The target is a dynein light chain from tapeworms (Eucestoda): MNRKDSGSDSDSGMKVNVRSSDMPEAQQKEAAKVIAEALSIHTKETQVAKTIKSHFDEKYGRAWHCIVGKHFAGYVTHEQNTFMHAHIGNVSVMLFKTSS

The starting binder is a nanobody: QVQLQESGGGLVQAGGSLRLSCAASGSSSNVSPTGWYRQAPGKEREQVAGIASNGVTGYADSVKGRFTISRDNDTVYLQMNSLKPEDTAVYYCAALVLRSGGEIYVRYYWGQGTQVTVSS

Co-folded model of the target and the binder:
């Protein structure tokens, strides 16, 4: 008698792959939510980046920077505990703060 | 478990207006709708409008200036003005939820959709 496994849970969501970060874990979660929301409300990458940066500027003070694209590398100087580089779906986002 | 219910669709003449509503219910009490998508027959589902938890809004170019998204508590609205036949589609609301156990996940919840038909 053959029994076929009916399959496993296939689609629990879209993973946020944090490639590199020195943010505290709570701030990484906040950034992930802000990134996901921006991606859900804009179709243009420049508008995504603007929305993310503006959120962090408003909440934590200037100057935050955000890069959004499908594939890029970056190496930046940033304030301690403010850097996150993450992948979500086919999009990469780099977020960090510098002193103004 | 989140359930989203769309309402307000229907048949309207070109140039007319409709207002869509989306309400969230279920066991996940802090999840509210965040956006609207639409799908016409034979086409891919496309983003129409979104509203972030901090109130920032975004629109597809094809609807900018004609559609307005807004939120009141757990209900999200889409005011659609100056409707065109190409706006004919099933409109779906969506909610985005962050899940973070060991790993961070973003999950979308969808409503069943409401038909909007714009005749010329």
């Amino acid at each position: 008698m053959n029994r076929k496994d009916s399959g496993s849970d296939s689609d629990s969501g879209m993973k946020v792959n944090v490639r590199s970060s020195d943010m505290p874990e709570a701030q990484q979660k906040e950034a992930a939510k802000v990134i996901a929301e921006a991606l859900s409300i804009h179709t243009k990458e420049t508008q995504v980046a603007k929305t993310i940066k503006s959120h962090f500027d408003e909440k934590y003070g200037r100057a935050w920077h955000c890069i959004v694209g499908k594939h890029f590398a970056g190496y930046v100087t940033h304030e301690q505990n403010t850097f996150m580089h993450a992948h979500i779906g086919n999009v990469s986002v780099m977020l960090f703060k510098t002193s103004s | 478990q989140v359930q989203l219910q769309e309402s307000g669709g229907g048949l309207v003449q070109a140039g007319g207006s409709l207002r869509l509503s989306c309400a969230a219910s279920g066991s996940s009490s802090n999840v509210s709708p965040t956006g609207w998508y639409r799908q016409a027959p034979g086409k891919e589902r496309e983003q129409v409008a979104g509203i972030a938890s901090n109130g920032v809004t975004g629109y597809a170019d094809s609807v900018k200036g004609r559609f307005t998204i807004s939120r009141d508590n757990d209900t999200v609205y889409l005011q659609m003005n100056s409707l065109k036949p190409e706006d004919t589609a099933v409109y779906y609301c969506a909610a985005l939820v962050l899940r973070s156990g060991g790993e961070i996940y973003v999950r979308y919840y969808w409503g069943q959709g409401t038909q909007v038909t714009v005749s010329s």

Numbering runs sequentially along each chain, without an antibody scheme. All structures and binding effects here are computed, not measured.

The binder's CDR3 pairs with a target strand through backbone hydrogen bonds, Ile104 to the target's Val16 and Val106 to its Met14, while Glu103 forms a salt bridge with the target's Lys15. The rest of CDR3, CDR2 and framework Gln47 lie along the target helix running through Lys29 to Ile41. Each mutant is made from the best design so far, called the template, and compared with it.

The binder's Ser100, in CDR3, rests against the target's Lys29. Is Ser100→Asp predicted to bind better, worse or the same?

About the same. Asp100 adds a salt bridge to Lys29, but water competes for exposed charges, which may explain why it brings no clear gain.

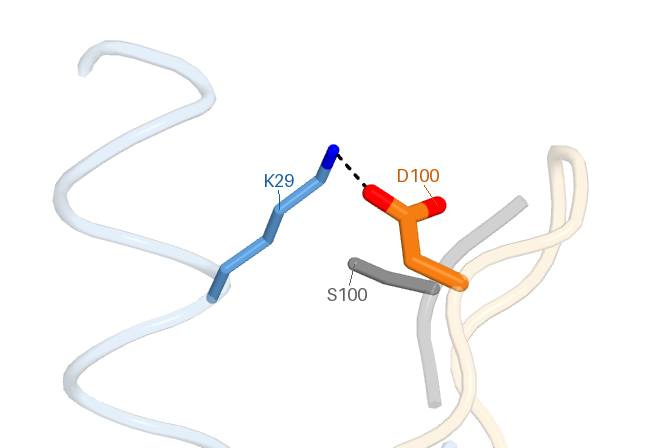
Ser100→Asp beside the target's Lys29, with the old side chain gray, the new one orange and target residues blue. Throughout, dashed lines are the polar contacts of just the one model drawn; the text goes by what most predictions agree on, which may be fewer bonds.

Does Ser100→Ala, at the same spot beside Lys29, make the binder less effective?

No, it is predicted to be about equally effective. Alanine still touches Lys29, so the serine hydroxyl seems dispensable.

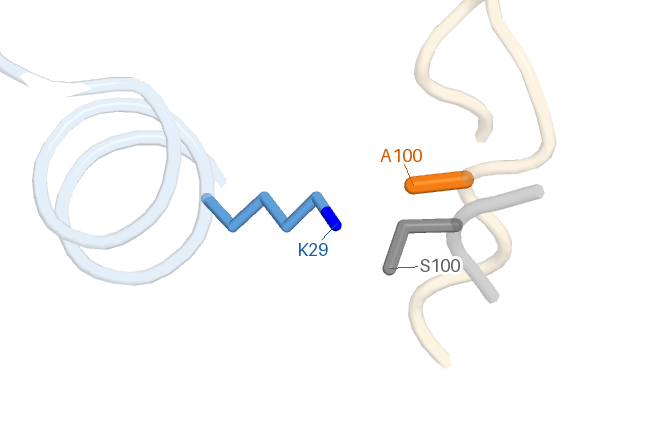
Ser100→Ala, shown with the target's Lys29.

Gly58, in CDR2, only grazes the target's Ile41 and His42. How does Gly58→Ser alter recognition?

Predicted recognition improves, and this mutant becomes the template. Ser58 hydrogen-bonds to the backbone of Ile41, and the binder's Asn54 reaches the backbone of the target's Thr51, although Asp61 loses its salt bridge to the target's Lys44. The small hydroxyl probably helps by anchoring CDR2 at the helix's end.

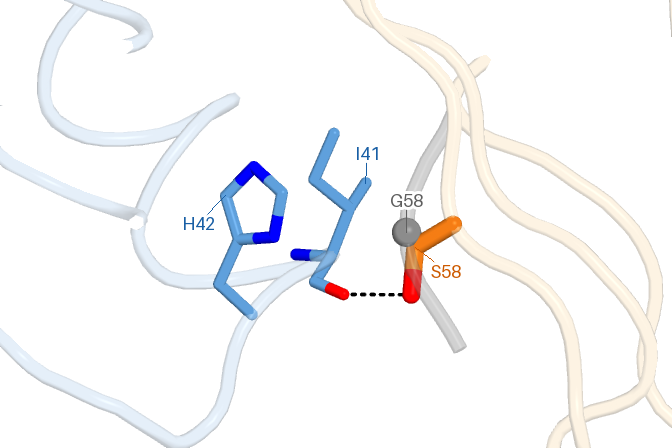
Gly58→Ser near the target's Ile41 and His42.

Leu96, in CDR3, lies against the target's Ala36 and Glu37. True or false: Leu96→Pro would cost some binding.

True, and the predicted loss is large. Proline keeps both contacts and adds the target's Ser40, but CDR2 lets go of the target's Thr51, and the binder's Ser32 loses a hydrogen bond to Glu37. The short, rigid ring likely fits poorly where leucine sat, shifting the neighboring loops.

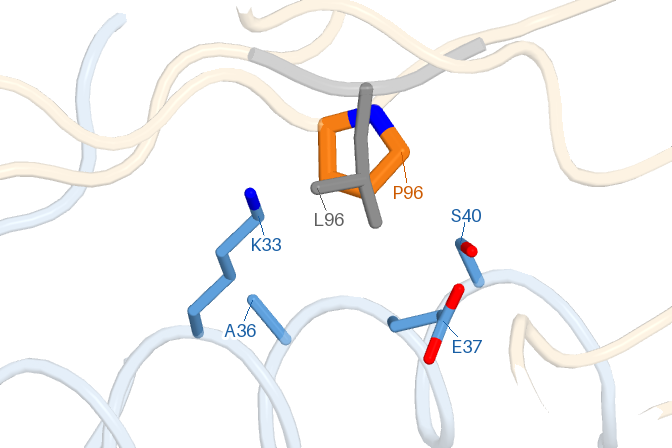
Leu96→Pro with the target's Lys33, Ala36, Glu37 and Ser40.

Is Leu96→Ser, facing the same Ala36 and Glu37, better or worse than the template, or level with it?

Far worse, by prediction. Serine hardly reaches either residue. The binder's Thr34 gains contacts with the helix, but CDR2 loses the target's Thr51 and the Ser58 hydrogen bond. The position appears to need leucine's nonpolar bulk.

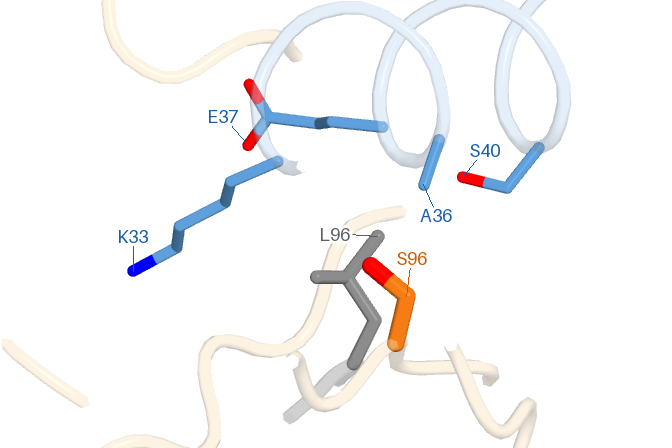
Leu96→Ser with the target's Lys33, Ala36, Glu37 and Ser40.

Ile104 pairs with the backbone of the target's Val16, and its side chain meets Val16, Lys29 and Ala32. Does Ile104→Leu render the binder less effective?

Yes, it is predicted to be less effective. The backbone pairing survives, but contact with Ala32 goes, as does that between the binder's Leu98 and the target's Lys33. Isoleucine branches nearer the backbone, which probably suits both the strand and the space beside the helix.

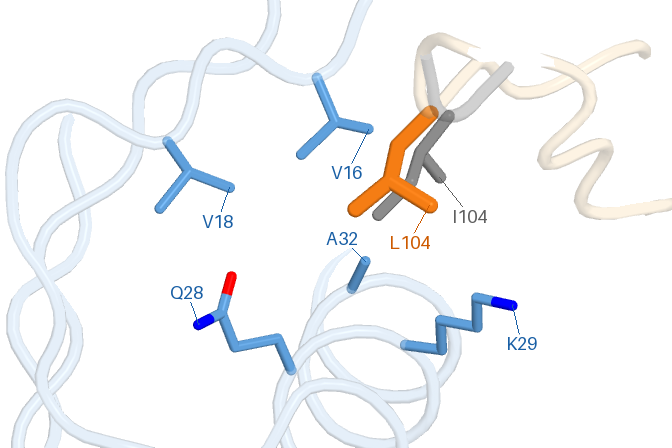
Ile104→Leu among the target's Val16, Val18, Gln28, Lys29 and Ala32.

The binder's Ile51, in CDR2, just brushes the target's Ile41. What does Ile51→Thr do to recognition?

Predicted recognition is essentially unchanged. Threonine is just as distant from Ile41, suggesting that this side chain contributes little to the interface.

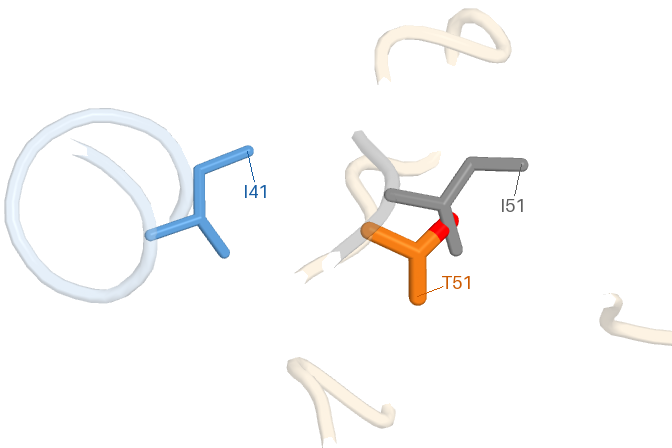
Ile51→Thr, shown with the target's Ile41.

In the current template, Ser100 touches the target's Lys29 and hydrogen-bonds to it. Is it true that Ser100→Phe would give up some binding?

No, it gains predicted binding and becomes the template. Phe100 lies against Lys29, where a broad ring can plausibly cover the lysine's hydrocarbon stem better than serine, alanine or aspartate. Shifts elsewhere may contribute: the binder's Ala52 meets the target's Glu37, and Asn54 trades its hydrogen bond with the target's Thr51 for one with His55.

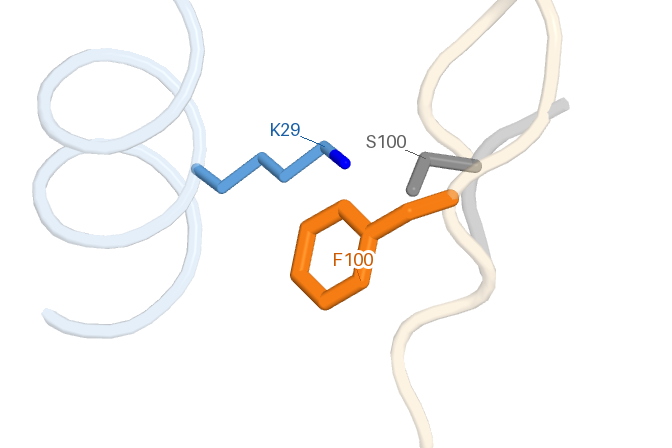
Ser100→Phe beside the target's Lys29.

Val56, in CDR2, sits against the target's Ile41 and Thr51. Does Val56→Leu bind better, worse or the same?

Worse, in the model. Leu56 keeps Thr51 but loses Ile41, and the binder's Ala52 and Asn54 lose their newly gained contacts. The longer side chain may push CDR2 out of place.

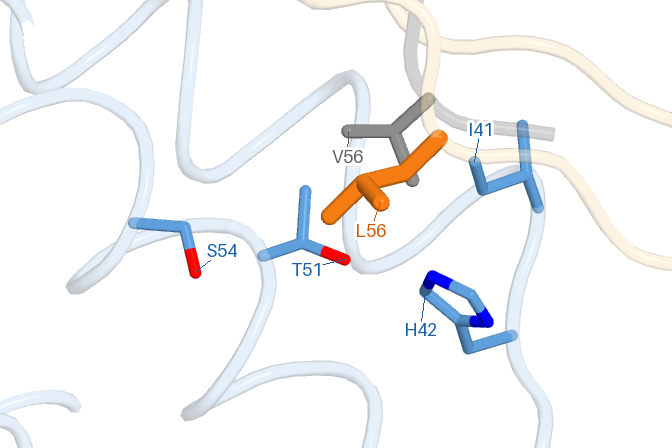
Val56→Leu with the target's Ile41, His42, Thr51 and Ser54.

Does Ile51→Pro, at the binder position that scarcely reaches the target's Ile41, make for a less effective binder?

Yes, far less effective by prediction, and the model cannot place this mutant on the target with confidence. Since threonine is tolerated, the likely problem is the backbone: proline lacks an amide hydrogen and could disrupt the strand leading into the CDR2 loop.

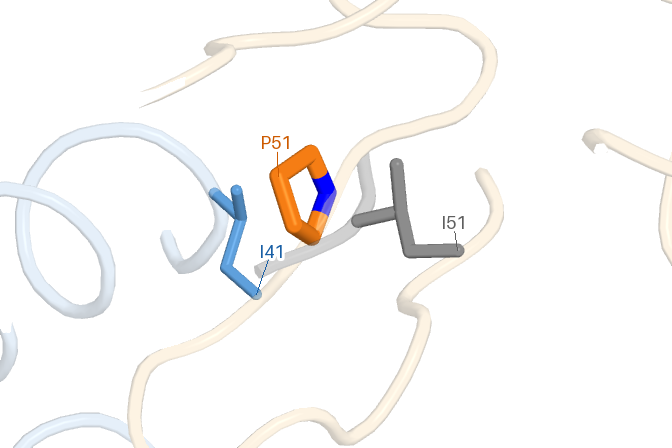
Ile51→Pro laid onto the template's pose, with the target's Ile41.

Ala52, in CDR2, touches the target's Glu37. How does Ala52→Met change the way the binder recognizes the target?

Recognition is predicted to improve, so the edit joins the template. Met52 keeps Glu37 and extends to the target's Ala38, Ile41 and Thr51. Its flexible, nonpolar chain seems to fill a hollow between helices that alanine leaves empty. Elsewhere, the binder's Tyr109 picks up the target's Gly7.

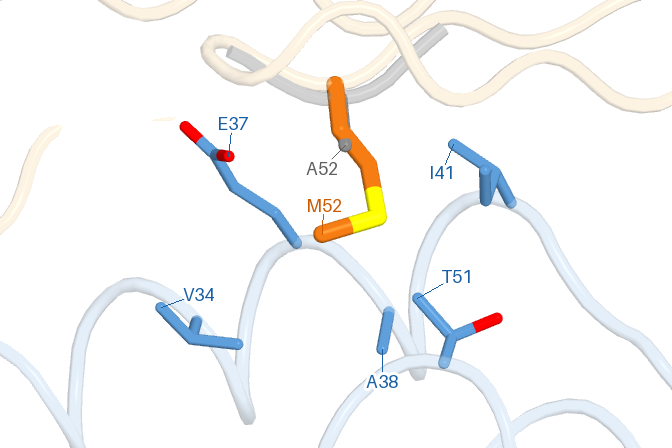
Ala52→Met among the target's Val34, Glu37, Ala38, Ile41 and Thr51.

The binder's Ser32, in CDR1, hydrogen-bonds to the target's Glu37. True or false: Ser32→Tyr would cost binding.

False; predicted binding is retained, with no clear gain. Tyrosine gives up that bond and leans on the target's Lys33, to which the binder's Ser53 now hydrogen-bonds. Gains and losses appear to cancel.

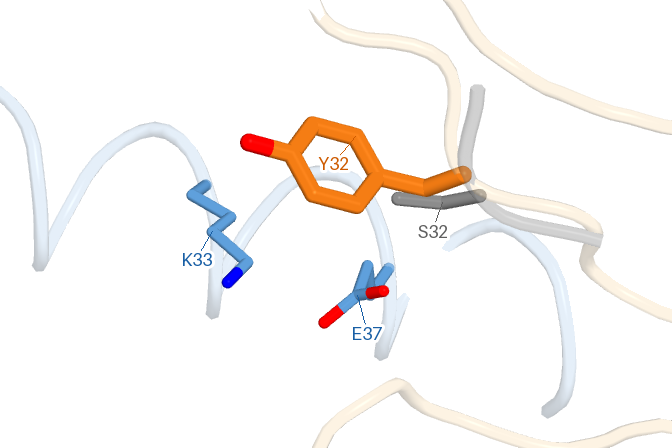
Ser32→Tyr with the target's Lys33 and Glu37.

Gly50, at the start of CDR2, makes only glancing contact with the target's Ile41. Is Gly50→Leu better, worse or no different?

It is predicted to be worse. Leucine does settle against Ile41, but the binder's Thr34 loses contact with the target's Ser40, and Tyr109 with Gly7. Crowding is possible, though the contacts alone do not explain the drop.

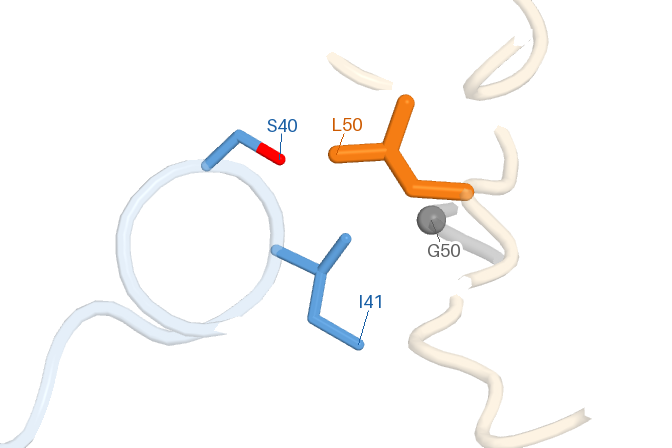
Gly50→Leu near the target's Ser40 and Ile41.

Leu96 still lies on the target's Ala36 and Glu37. Does Leu96→Arg leave the binder less effective?

Yes, the predicted fall is steep. Arginine keeps both contacts, forms a salt bridge with Glu37 and hydrogen-bonds to the target's Ser40. Those bonds probably cannot repay burying a bulky charged group. With the proline and serine results, this points to a site fitted to leucine's size and nonpolar character.

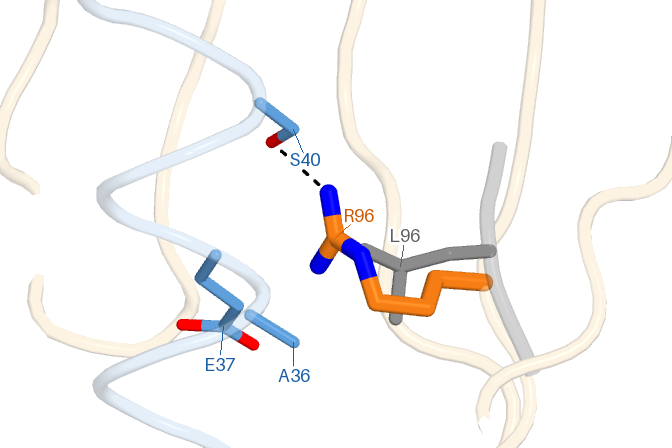
Leu96→Arg with the target's Ala36, Glu37 and Ser40.

How is recognition affected by Ile51→Val, where the binder's isoleucine is at the edge of contact with the target's Ile41?

It stays about level in the prediction. Valine likewise only skims Ile41. Like threonine, it shares isoleucine's branching near the backbone, which may be enough to preserve the strand.

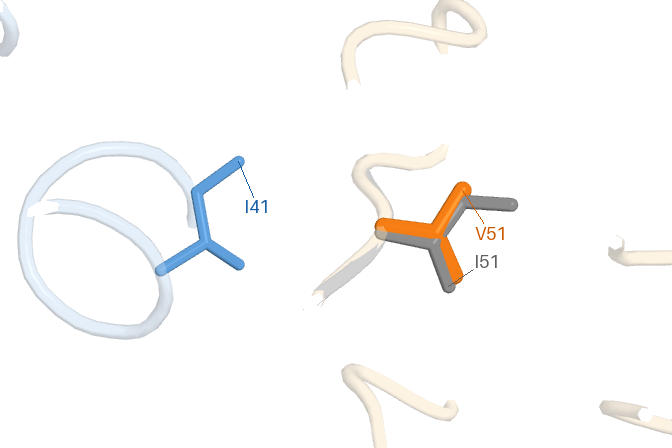
Ile51→Val, shown with the target's Ile41.

Tyr105, in CDR3, rests on the target's Lys15. True or false: Tyr105→Met would sacrifice some binding.

False; modelled binding holds about steady. Methionine spreads over the target's Gly13, Met14 and Lys15, so an aromatic ring seems unnecessary here.

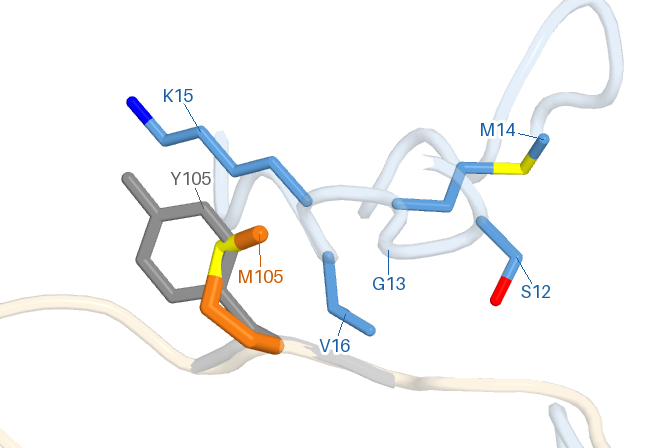
Tyr105→Met along the target's Ser12, Gly13, Met14, Lys15 and Val16.

The best design overall carries Gly58→Ser, Ser100→Phe and Ala52→Met. Its modelled interface is confident, and it is predicted to bind far better than the starting design.

Its sequence is: QVQLQESGGGLVQAGGSLRLSCAASGSSSNVSPTGWYRQAPGKEREQVAGIMSNGVTSYADSVKGRFTISRDNDTVYLQMNSLKPEDTAVYYCAALVLRFGGEIYVRYYWGQGTQVTVSS

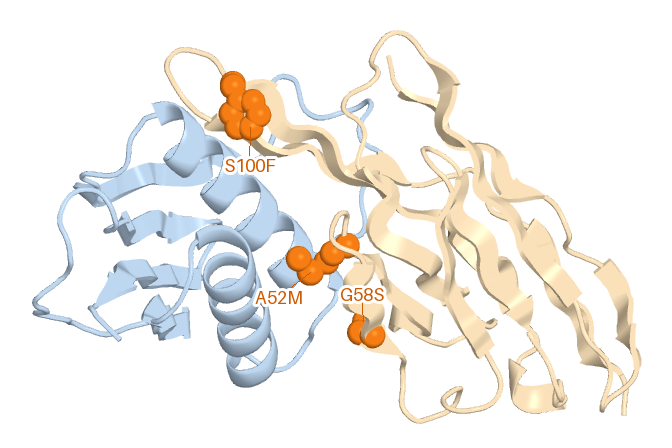
The final complex, with the target pale blue, the binder pale orange and side chains that differ from the start as orange spheres.

What does this target want from a binder?

The predictions favor a CDR3 that pairs with the target's Met14 and Val16, with nonpolar side chains covering the adjacent helix: isoleucine at binder position 104 against Val16 and Ala32, leucine at 96 against Ala36 and Glu37, and phenylalanine at 100 on Lys29. In CDR2 they favor methionine at 52 reaching the target's Ala38, Ile41 and Thr51, compact valine at 56, and serine at 58 bonding to the Ile41 backbone. Binder positions 32, 51 and 105 allow some latitude.

They disfavor proline at 51 or 96, a small polar or charged residue at 96, and leucine at 50, 56 or 104. Neither salt bridge introduced at 96 or 100 improves predicted binding, so a close nonpolar fit looks more useful there than matching the helix's charges.